Mutating a minibinder against an HMA domain-containing protein

Our target is an HMA domain-containing protein from Alphaproteobacteria.

The target sequence, which may be one domain of that protein: MSTVFDVEKMSCQNCVKHVTKAVQGVEPGAQVQVELSTGKVTVTPSPADPGAVAKAIQDAGYPAQVAG

The starting minibinder: SPELERIAARLIQEVRDFKEALADFDPERAKRILRGFAEDGRENLREELERAAAGRGDGEEIERLLRDFEREAERIIN

Predicted starting complex, target first:
């Protein structure tokens, strides 16, 4: 199962890598898919604490919330 | 090498663009975030430079471009 986050201000490929590392800092080994055109970040498998993942993305400088 | 320099210039432009995206943040927080972004960018830059050099032993040029990246990013951040 996967959890989707709505993430703003991602405009470049380095941003994708930046967000991915932020997520993997909370969920090591997670598969992270970023869709720049929609701002959707999909984390697989679903994190144990989606709020902590959202906070990690926010702390990296990108407004983020669990989609939903 | 113009190819390697172009790659480095692109990553620097991404740092400038991200700084502009953080314009509404508290200045101290924005600097901390930009440093993390630049550190990730440096790792990405090394990978791209090594791939573009295709194992030609351009290690000294790559290290120089990485140092130039760090210097330019610090200038942008501060």
């Amino acid at each position: 199962m996967s959890t989707v986050f709505d993430v703003e201000k991602m405009s470049c490929q380095n941003c994708v890598k930046h967000v991915t590392k932020a997520v993997q800092g909370v969920e090591p080994g997670a598969q992270v898919q970023v869709e720049l055109s929609t701002g959707k970040v999909t984390v697989t498998p679903s994190p144990a604490d989606p709020g902590a993942v959202a906070k990690a993305i926010q702390d990296a400088g990108y407004p983020a919330q669990v989609a939903g | 090498s113009p190819e390697l320099e172009r790659i480095a210039a692109r990553l620097i432009q991404e740092v400038r663009d991200f700084k502009e995206a953080l314009a509404d943040f508290d200045p101290e927080r924005a600097k901390r975030i930009l440093r993390g972004f630049a550190e990730d960018g440096r790792e990405n830059l090394r990978e791209e430079l090594e791939r573009a050099a295709a194992g030609r032993g351009d290690g000294e040029e790559i290290e120089r471009l990485l140092r130039d990246f760090e210097r330019e990013a610090e200038r942008i951040i501060n």

Every structure and every effect on binding here is computed, not measured.

We begin with two mutations in the binder's second helix, Asn44 to Leu and Glu48 to Gln. For this variant, the predicted strength of binding grows. The starting design has no reliable placement on the target, but now Leu44 rests against the target's Gln13 and Asn14, while Gln48 makes no lasting contact. A leucine can cover the carbon portions of those polar side chains, though this step alone cannot divide the credit. The double mutant becomes our working design.

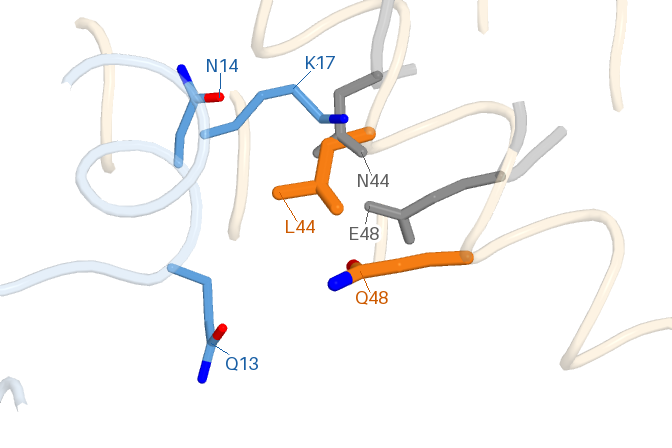
Asn44 to Leu and Glu48 to Gln beside target Gln13, Asn14 and Lys17, with old side chains in gray, new ones in orange and target residues in blue. Dashes in these pictures mark polar contacts in a single prediction; only those that persist from model to model count as bonds in the text.

Next is Ala21 to Thr, in the first helix. The prediction is a binder likely tighter than the working design. Alanine only grazes the target's Lys9, and threonine, despite its added hydroxyl and methyl groups, does the same. The contacts do not explain the gain, but Thr21 is carried forward.

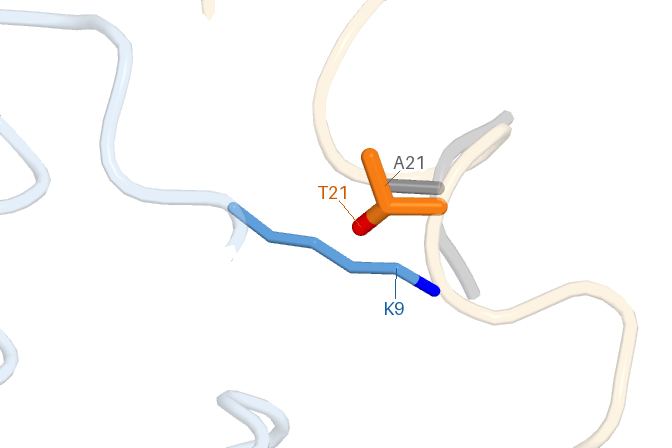
Ala21 to Thr, with target Lys9.

Phe37 to Val, in the second helix, is predicted to weaken binding greatly. The phenylalanine lies against the target's Cys12, Asn14, Cys15 and His18, and its backbone hydrogen bonds to that asparagine. With valine, the binder has no dependable placement. A short, branched side chain probably cannot span the surface that the ring covers. We keep Phe37.

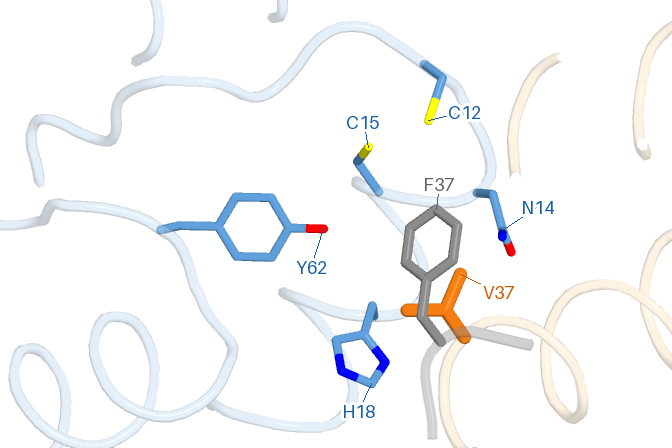
Phe37 to Val, with target Cys12, Asn14, Cys15, His18 and Tyr62.

Here we examine Arg10 to Trp with Glu14 to Leu, both in the first helix. Predicted binding is sharply diminished by the pair. Arg10 only brushes the target's Gln13, but the binder's Glu14 sits against target Cys12 and hydrogen bonds to the backbone of target Gln13 and Asn14. The variant cannot be placed with confidence. Leucine's side chain cannot make those bonds, which is a plausible cause, although the tryptophan may contribute. Neither mutation is kept.

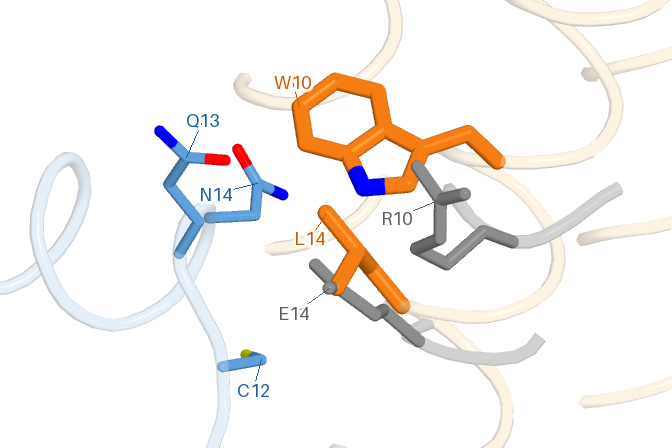
Glu14 to Leu and Arg10 to Trp, with target Cys12, Gln13 and Asn14.

Now take Phe25 to Trp, in the loop after the first helix, with Glu47 to Lys in the second helix. For this variant, the computed strength of binding shrinks. Either ring at position 25 lies on the target's Gly61. Glu47, however, forms a salt bridge with target Lys17, and the new lysine finds no steady partner. Reversing that charge is the likelier cause, though the two changes are not separated. The working design stays as it is.

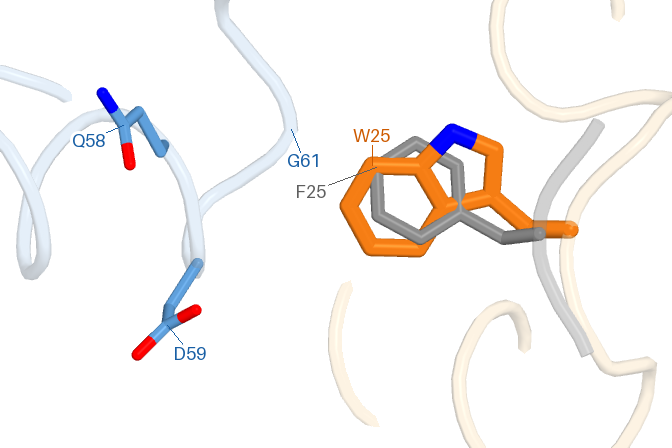
Phe25 to Trp, with target Gln58, Asp59 and Gly61.

Leu44 to Asn restores the starting residue in the second helix. The computed verdict is a binder likely looser than the working design. Leucine covers the target's Gln13 and Asn14, whereas asparagine leans on target Lys17. Elsewhere, the binder's Glu14 loses its hydrogen bond to the target's Gln13 backbone, and its Glu43 loses a salt bridge to Lys17. This step isolates the value of Leu44, which appears to steady the neighboring polar contacts as well as making its own. Leucine stays.

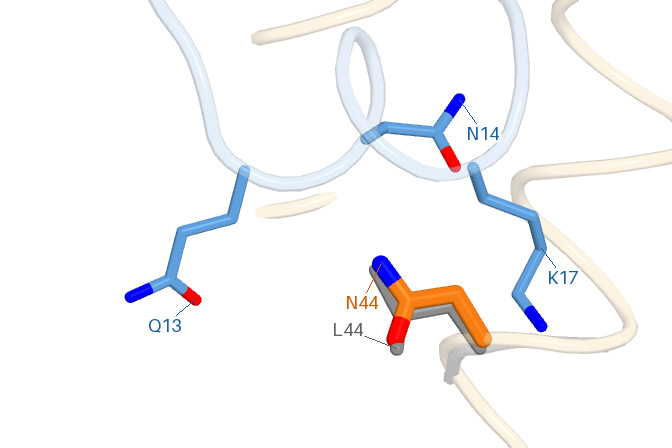
Leu44 to Asn, with target Gln13, Asn14 and Lys17.

Glu14 to Trp in the first helix, combined with Ile33 to Tyr in the second, is expected to weaken binding severely. In the working design, Glu14 bonds to the target's backbone and Ile33 nestles against target Ala60. With two large rings in their place, no trustworthy complex emerges. Lost hydrogen bonds, crowding near the alanine, or both could be responsible. We carry neither forward.

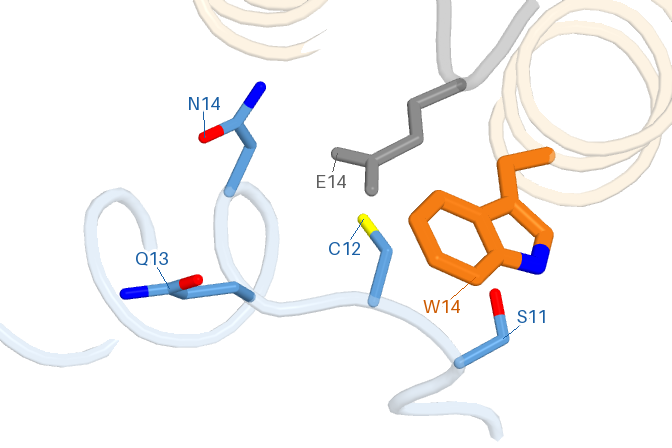
Glu14 to Trp, with target Ser11, Cys12, Gln13 and Asn14.

Here we look at Arg56 to Gln, in a binder loop. Modelled binding is essentially unaffected by it. Neither side chain keeps in contact with the target, so removing this positive charge presumably changes little at the interface. The working design retains Arg56.

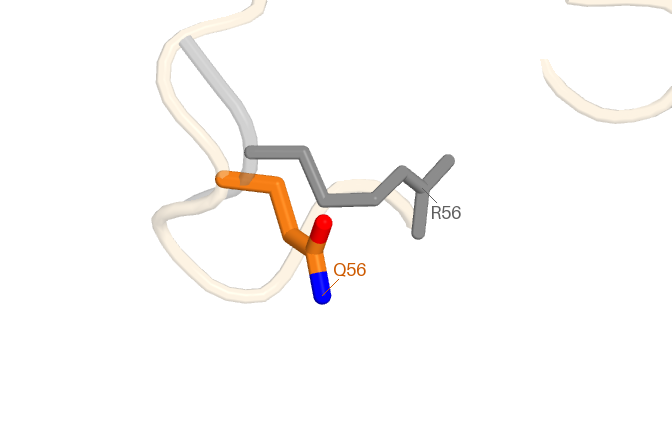
Arg56 to Gln, with no target residue near enough to draw.

For the Arg29 to Pro variant, early in the second helix, the predicted strength of binding persists. Arginine forms a salt bridge with the target's Asp59, and proline has no stable contact. Meanwhile, the binder's Thr21 gains a backbone hydrogen bond to target Lys9, and its Asp40 settles against target His18. These gains may offset the loss, or the bridge may be worth little. Proline is also generally easier to accommodate near the start of a helix. With no net gain, Arg29 remains.

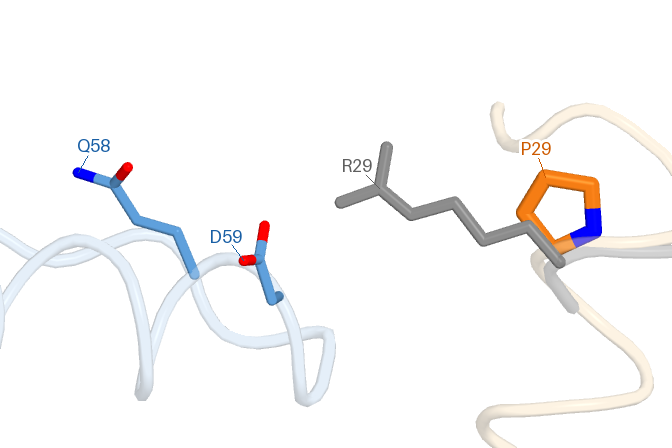
Arg29 to Pro, with target Gln58 and Asp59.

We turn to Asp40 to Glu, midway along the second helix. This binder is predicted to be looser than the working design. Aspartate lies against the target's Lys17 and Lys21, forming a salt bridge with the latter. Glutamate keeps all of that and also reaches target His18, so the contacts do not account for the decline. Perhaps the longer, more flexible side chain costs more to hold in place. We keep Asp40.

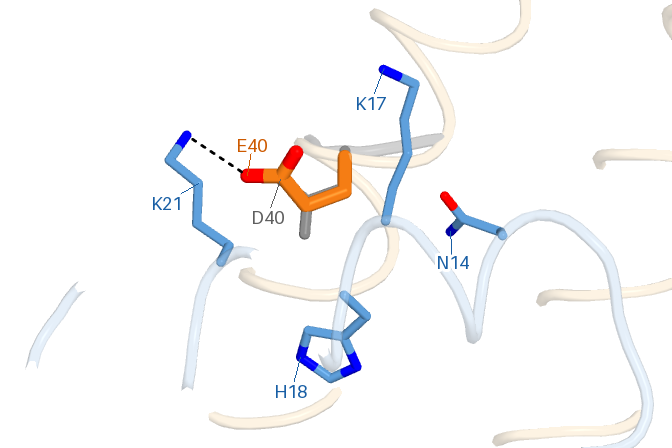
Asp40 to Glu, with target Asn14, Lys17, His18 and Lys21.

Glu43 to Lys and Leu44 to Lys, neighbors in the second helix, together weaken predicted binding greatly. Glu43 rests on the target's Lys17 and forms salt bridges with it and with target Lys21, while Leu44 covers target Gln13 and Asn14. The variant has no convincing bound arrangement. New positive charges facing the target's lysines would probably be repelled, and the leucine's packing is gone too, so we cannot blame either mutation alone. Both are dropped.

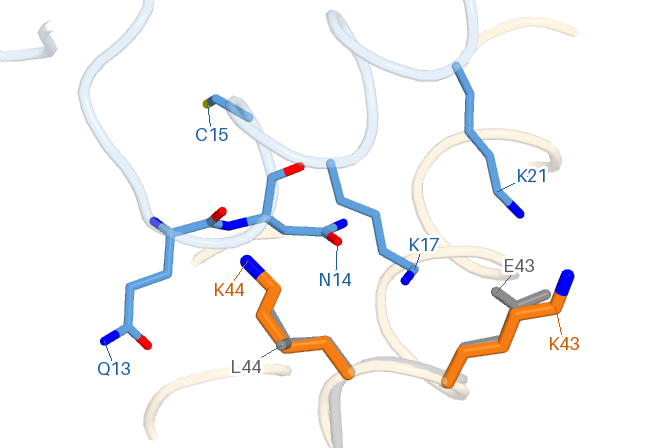
Leu44 to Lys and Glu43 to Lys, laid onto the earlier design's pose, with target Gln13, Asn14, Cys15, Lys17 and Lys21.

Here we consider Phe37 to Leu with Glu47 to Pro, both in the second helix. Computed binding is heavily diminished by them. The working design has a ring over the target's Cys12 and Cys15 and an acid paired with target Lys17, while the variant finds no reliable seat at all. Leucine is hydrophobic but lacks the broad, flat face, and a proline this far into a helix may distort it. Either could be enough, and neither is retained.

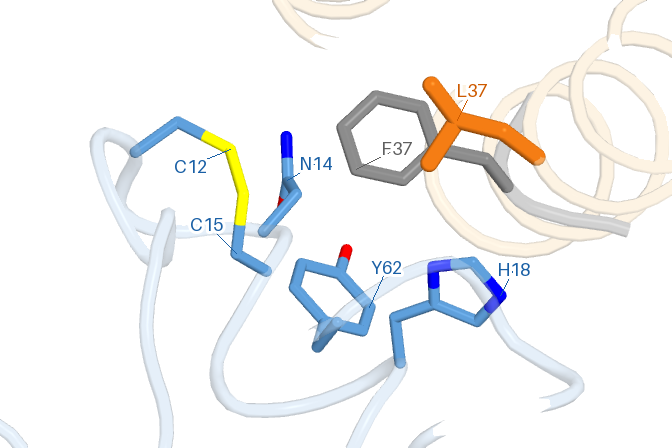
Phe37 to Leu, with target Cys12, Asn14, Cys15, His18 and Tyr62.

For the Glu47 to Trp variant, a single change in the second helix, the expected strength of binding shrinks dramatically. The salt bridge to the target's Lys17 disappears, and tryptophan makes no lasting contact in return. Every replacement so far is consistent with an acid being useful here. Still, the variant carrying Lys47 also lacks the bridge and suffers less, so that loss may not explain the whole drop. Glu47 stays.

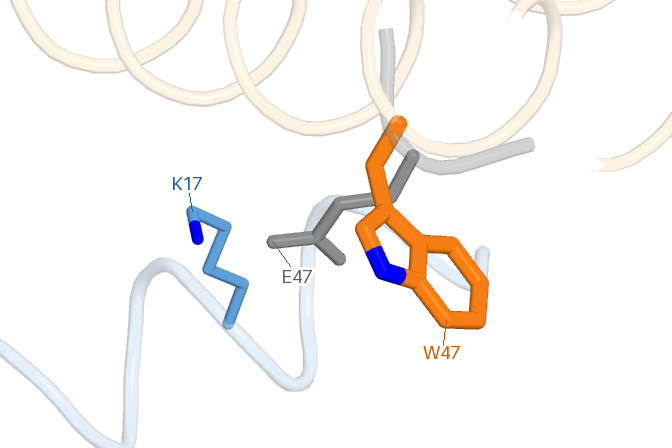
Glu47 to Trp, with target Lys17.

Back in the first helix, we have Phe18 to Trp. The forecast is a binder likely far looser than the working design. The binder's phenylalanine lies against the target's His18 and Tyr62. Tryptophan keeps Tyr62 but trades the histidine for target Gly61, and the binder's Glu14 loses its hydrogen bond to the backbone of target Gln13. The larger ring seems to fit differently and disturb the contact one helical turn away. We keep Phe18.

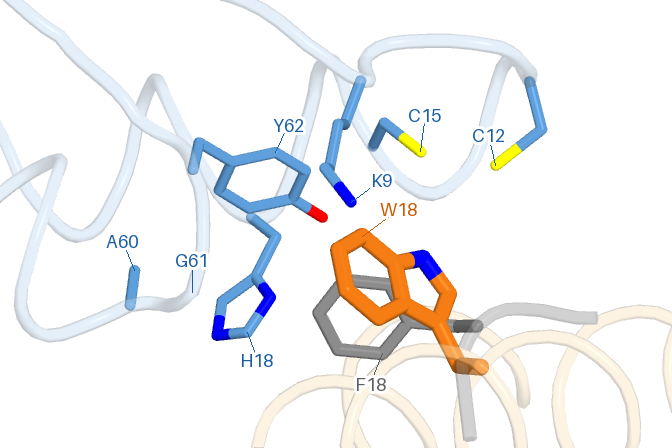
Phe18 to Trp, with target residues including His18, Gly61 and Tyr62.

Gly36 to Ser, in the second helix, is predicted to improve binding. Glycine has no steady contact, whereas serine just reaches the target's His18. A small hydroxyl group is a reasonable neighbor for histidine, and replacing a flexible glycine may also firm up the helix beside the binder's Phe37. With so light a contact, either explanation is tentative. Ser36 joins the working design.

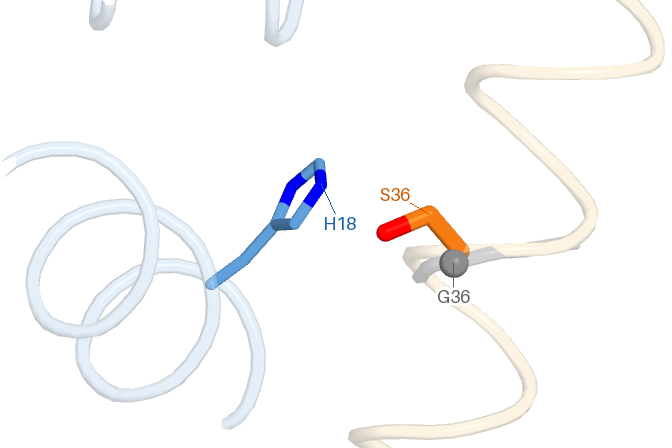
Gly36 to Ser, with target His18.

Here we examine Glu14 to His in the first helix with Leu44 to Tyr in the second. Modelled binding is greatly diminished by the combination. Glu14 and Leu44 both engage the target's Gln13 and Asn14, one by hydrogen bonding and the other by packing, and after the change the binder's placement is uncertain. Rigid rings may suit this stretch poorly, but their separate effects are unknown. The working design is unchanged.

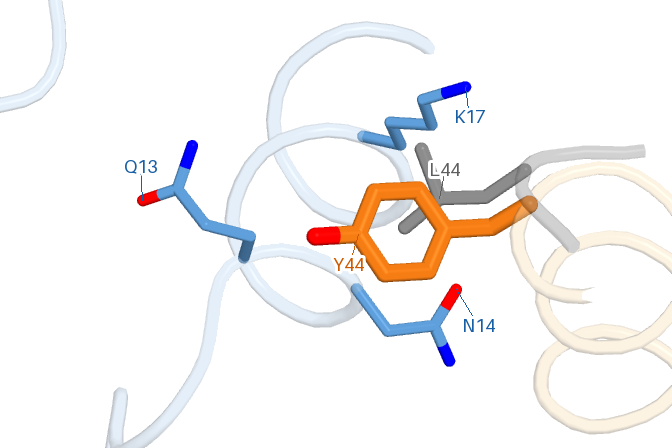
Leu44 to Tyr, with target Gln13, Asn14 and Lys17.

The next step pairs Ile12 to Val in the first helix with Phe25 to Ala in the following loop. For this variant, the predicted strength of binding grows. Neither residue at binder position 12 holds a contact with the target, and alanine gives up the ring's contact with target Gly61. The gains appear elsewhere. The binder's Thr21 makes a backbone hydrogen bond to target Lys9, its Ser36 hydrogen bonds to target His18, and its Arg29 exchanges the salt bridge with target Asp59 for a hydrogen bond to the backbone of target Gln58. Smaller side chains may let the binder settle differently, though neither mutation can claim the credit alone. Both are carried forward.

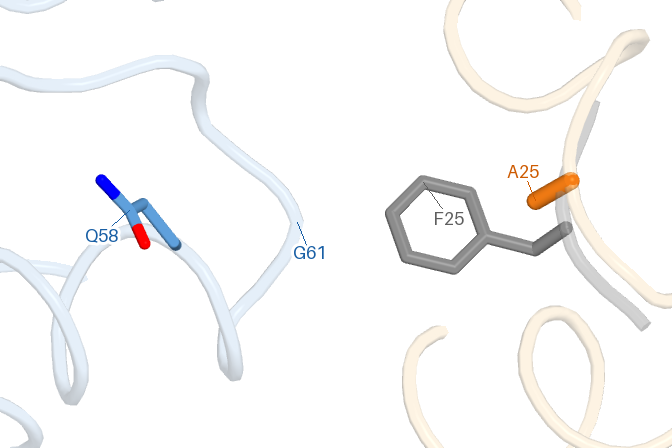
Phe25 to Ala, with target Gln58 and Gly61.

Now comes Phe37 to Ser, in the second helix. The prediction is a binder likely much looser than the working design. Serine keeps the backbone hydrogen bond to the target's Asn14, adds a side-chain bond to it, and still touches target His18. But the ring's packing against target Cys12, Asn14 and Cys15 is gone, and the binder's Leu11 also loses touch with Asn14. An added hydrogen bond apparently cannot repay that much lost surface. Phe37 remains.

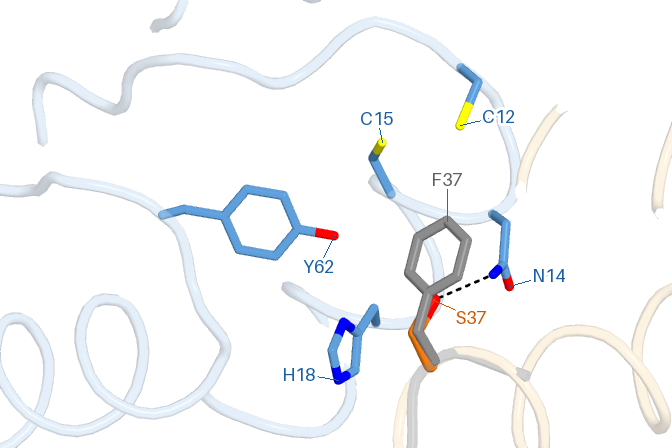
Phe37 to Ser, with target Cys12, Asn14, Cys15, His18 and Tyr62.

Leu4 to Phe, near the start of the first helix, has no appreciable effect on predicted binding. Neither residue has a sustained contact with the target. The binder's Leu11 does slip away from target Asn14, which suggests that this particular contact matters little. We retain Leu4.

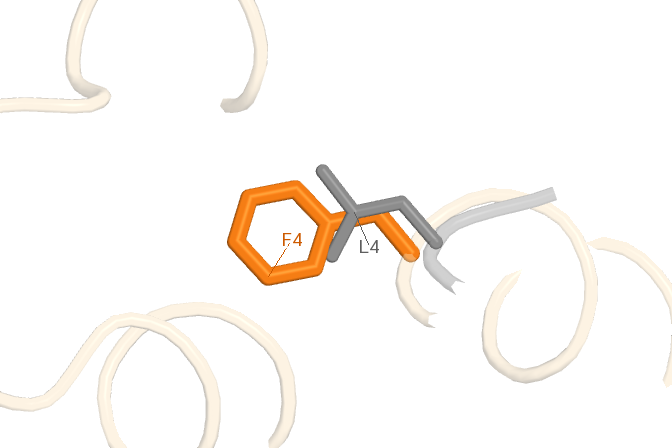
Leu4 to Phe, with no target residue near enough to draw.

The best design overall therefore carries Ile12 to Val, Ala21 to Thr, Phe25 to Ala, Gly36 to Ser, Asn44 to Leu and Glu48 to Gln. It is predicted to bind far better than the starting design, and its interface is modelled with confidence.

Its sequence: SPELERIAARLVQEVRDFKETLADADPERAKRILRSFAEDGRELLREQLERAAAGRGDGEEIERLLRDFEREAERIIN

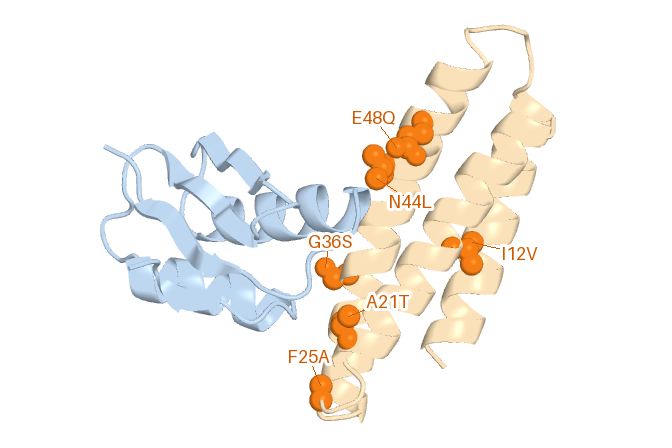
The whole final complex, with the target in pale blue, the binder in pale orange and the side chains that differ from the start as orange spheres.

So what does this target want from a binder? At the center, the predictions favor phenylalanine at binder position 37, covering the target's Cys12, Asn14, Cys15 and His18, and another at position 18, against target His18 and Tyr62. Around the target's Gln13 and Asn14, they favor the binder's Leu44 for packing and Glu14 for hydrogen bonding to the backbone, although Glu14 is only ever changed alongside another residue. Facing the target's Lys17 and Lys21, they favor an acidic stripe along the second helix, made of Asp40, Glu43 and Glu47, with the shorter acid at position 40.

Around that center, the favored design uses mostly small or polar side chains. Its Thr21, Arg29, Ser36 and Gln48 hydrogen bond to the target's Lys9, Gln58, His18 and Gln13, respectively. Its Gly41 backbone bonds to target Asn14, and its Ile33 provides a hydrophobic cover for target Ala60 and Gly61. The changes tried at binder positions 4, 29 and 56 make little difference.

The predictions argue against shrinking the binder's Phe37, enlarging Phe18, lengthening Asp40, returning Leu44 to asparagine or giving up the acid at position 47. On the less direct evidence of paired mutations, they also disfavor replacing Glu14 with hydrophobic or aromatic side chains, and placing positive charge opposite the target's lysines.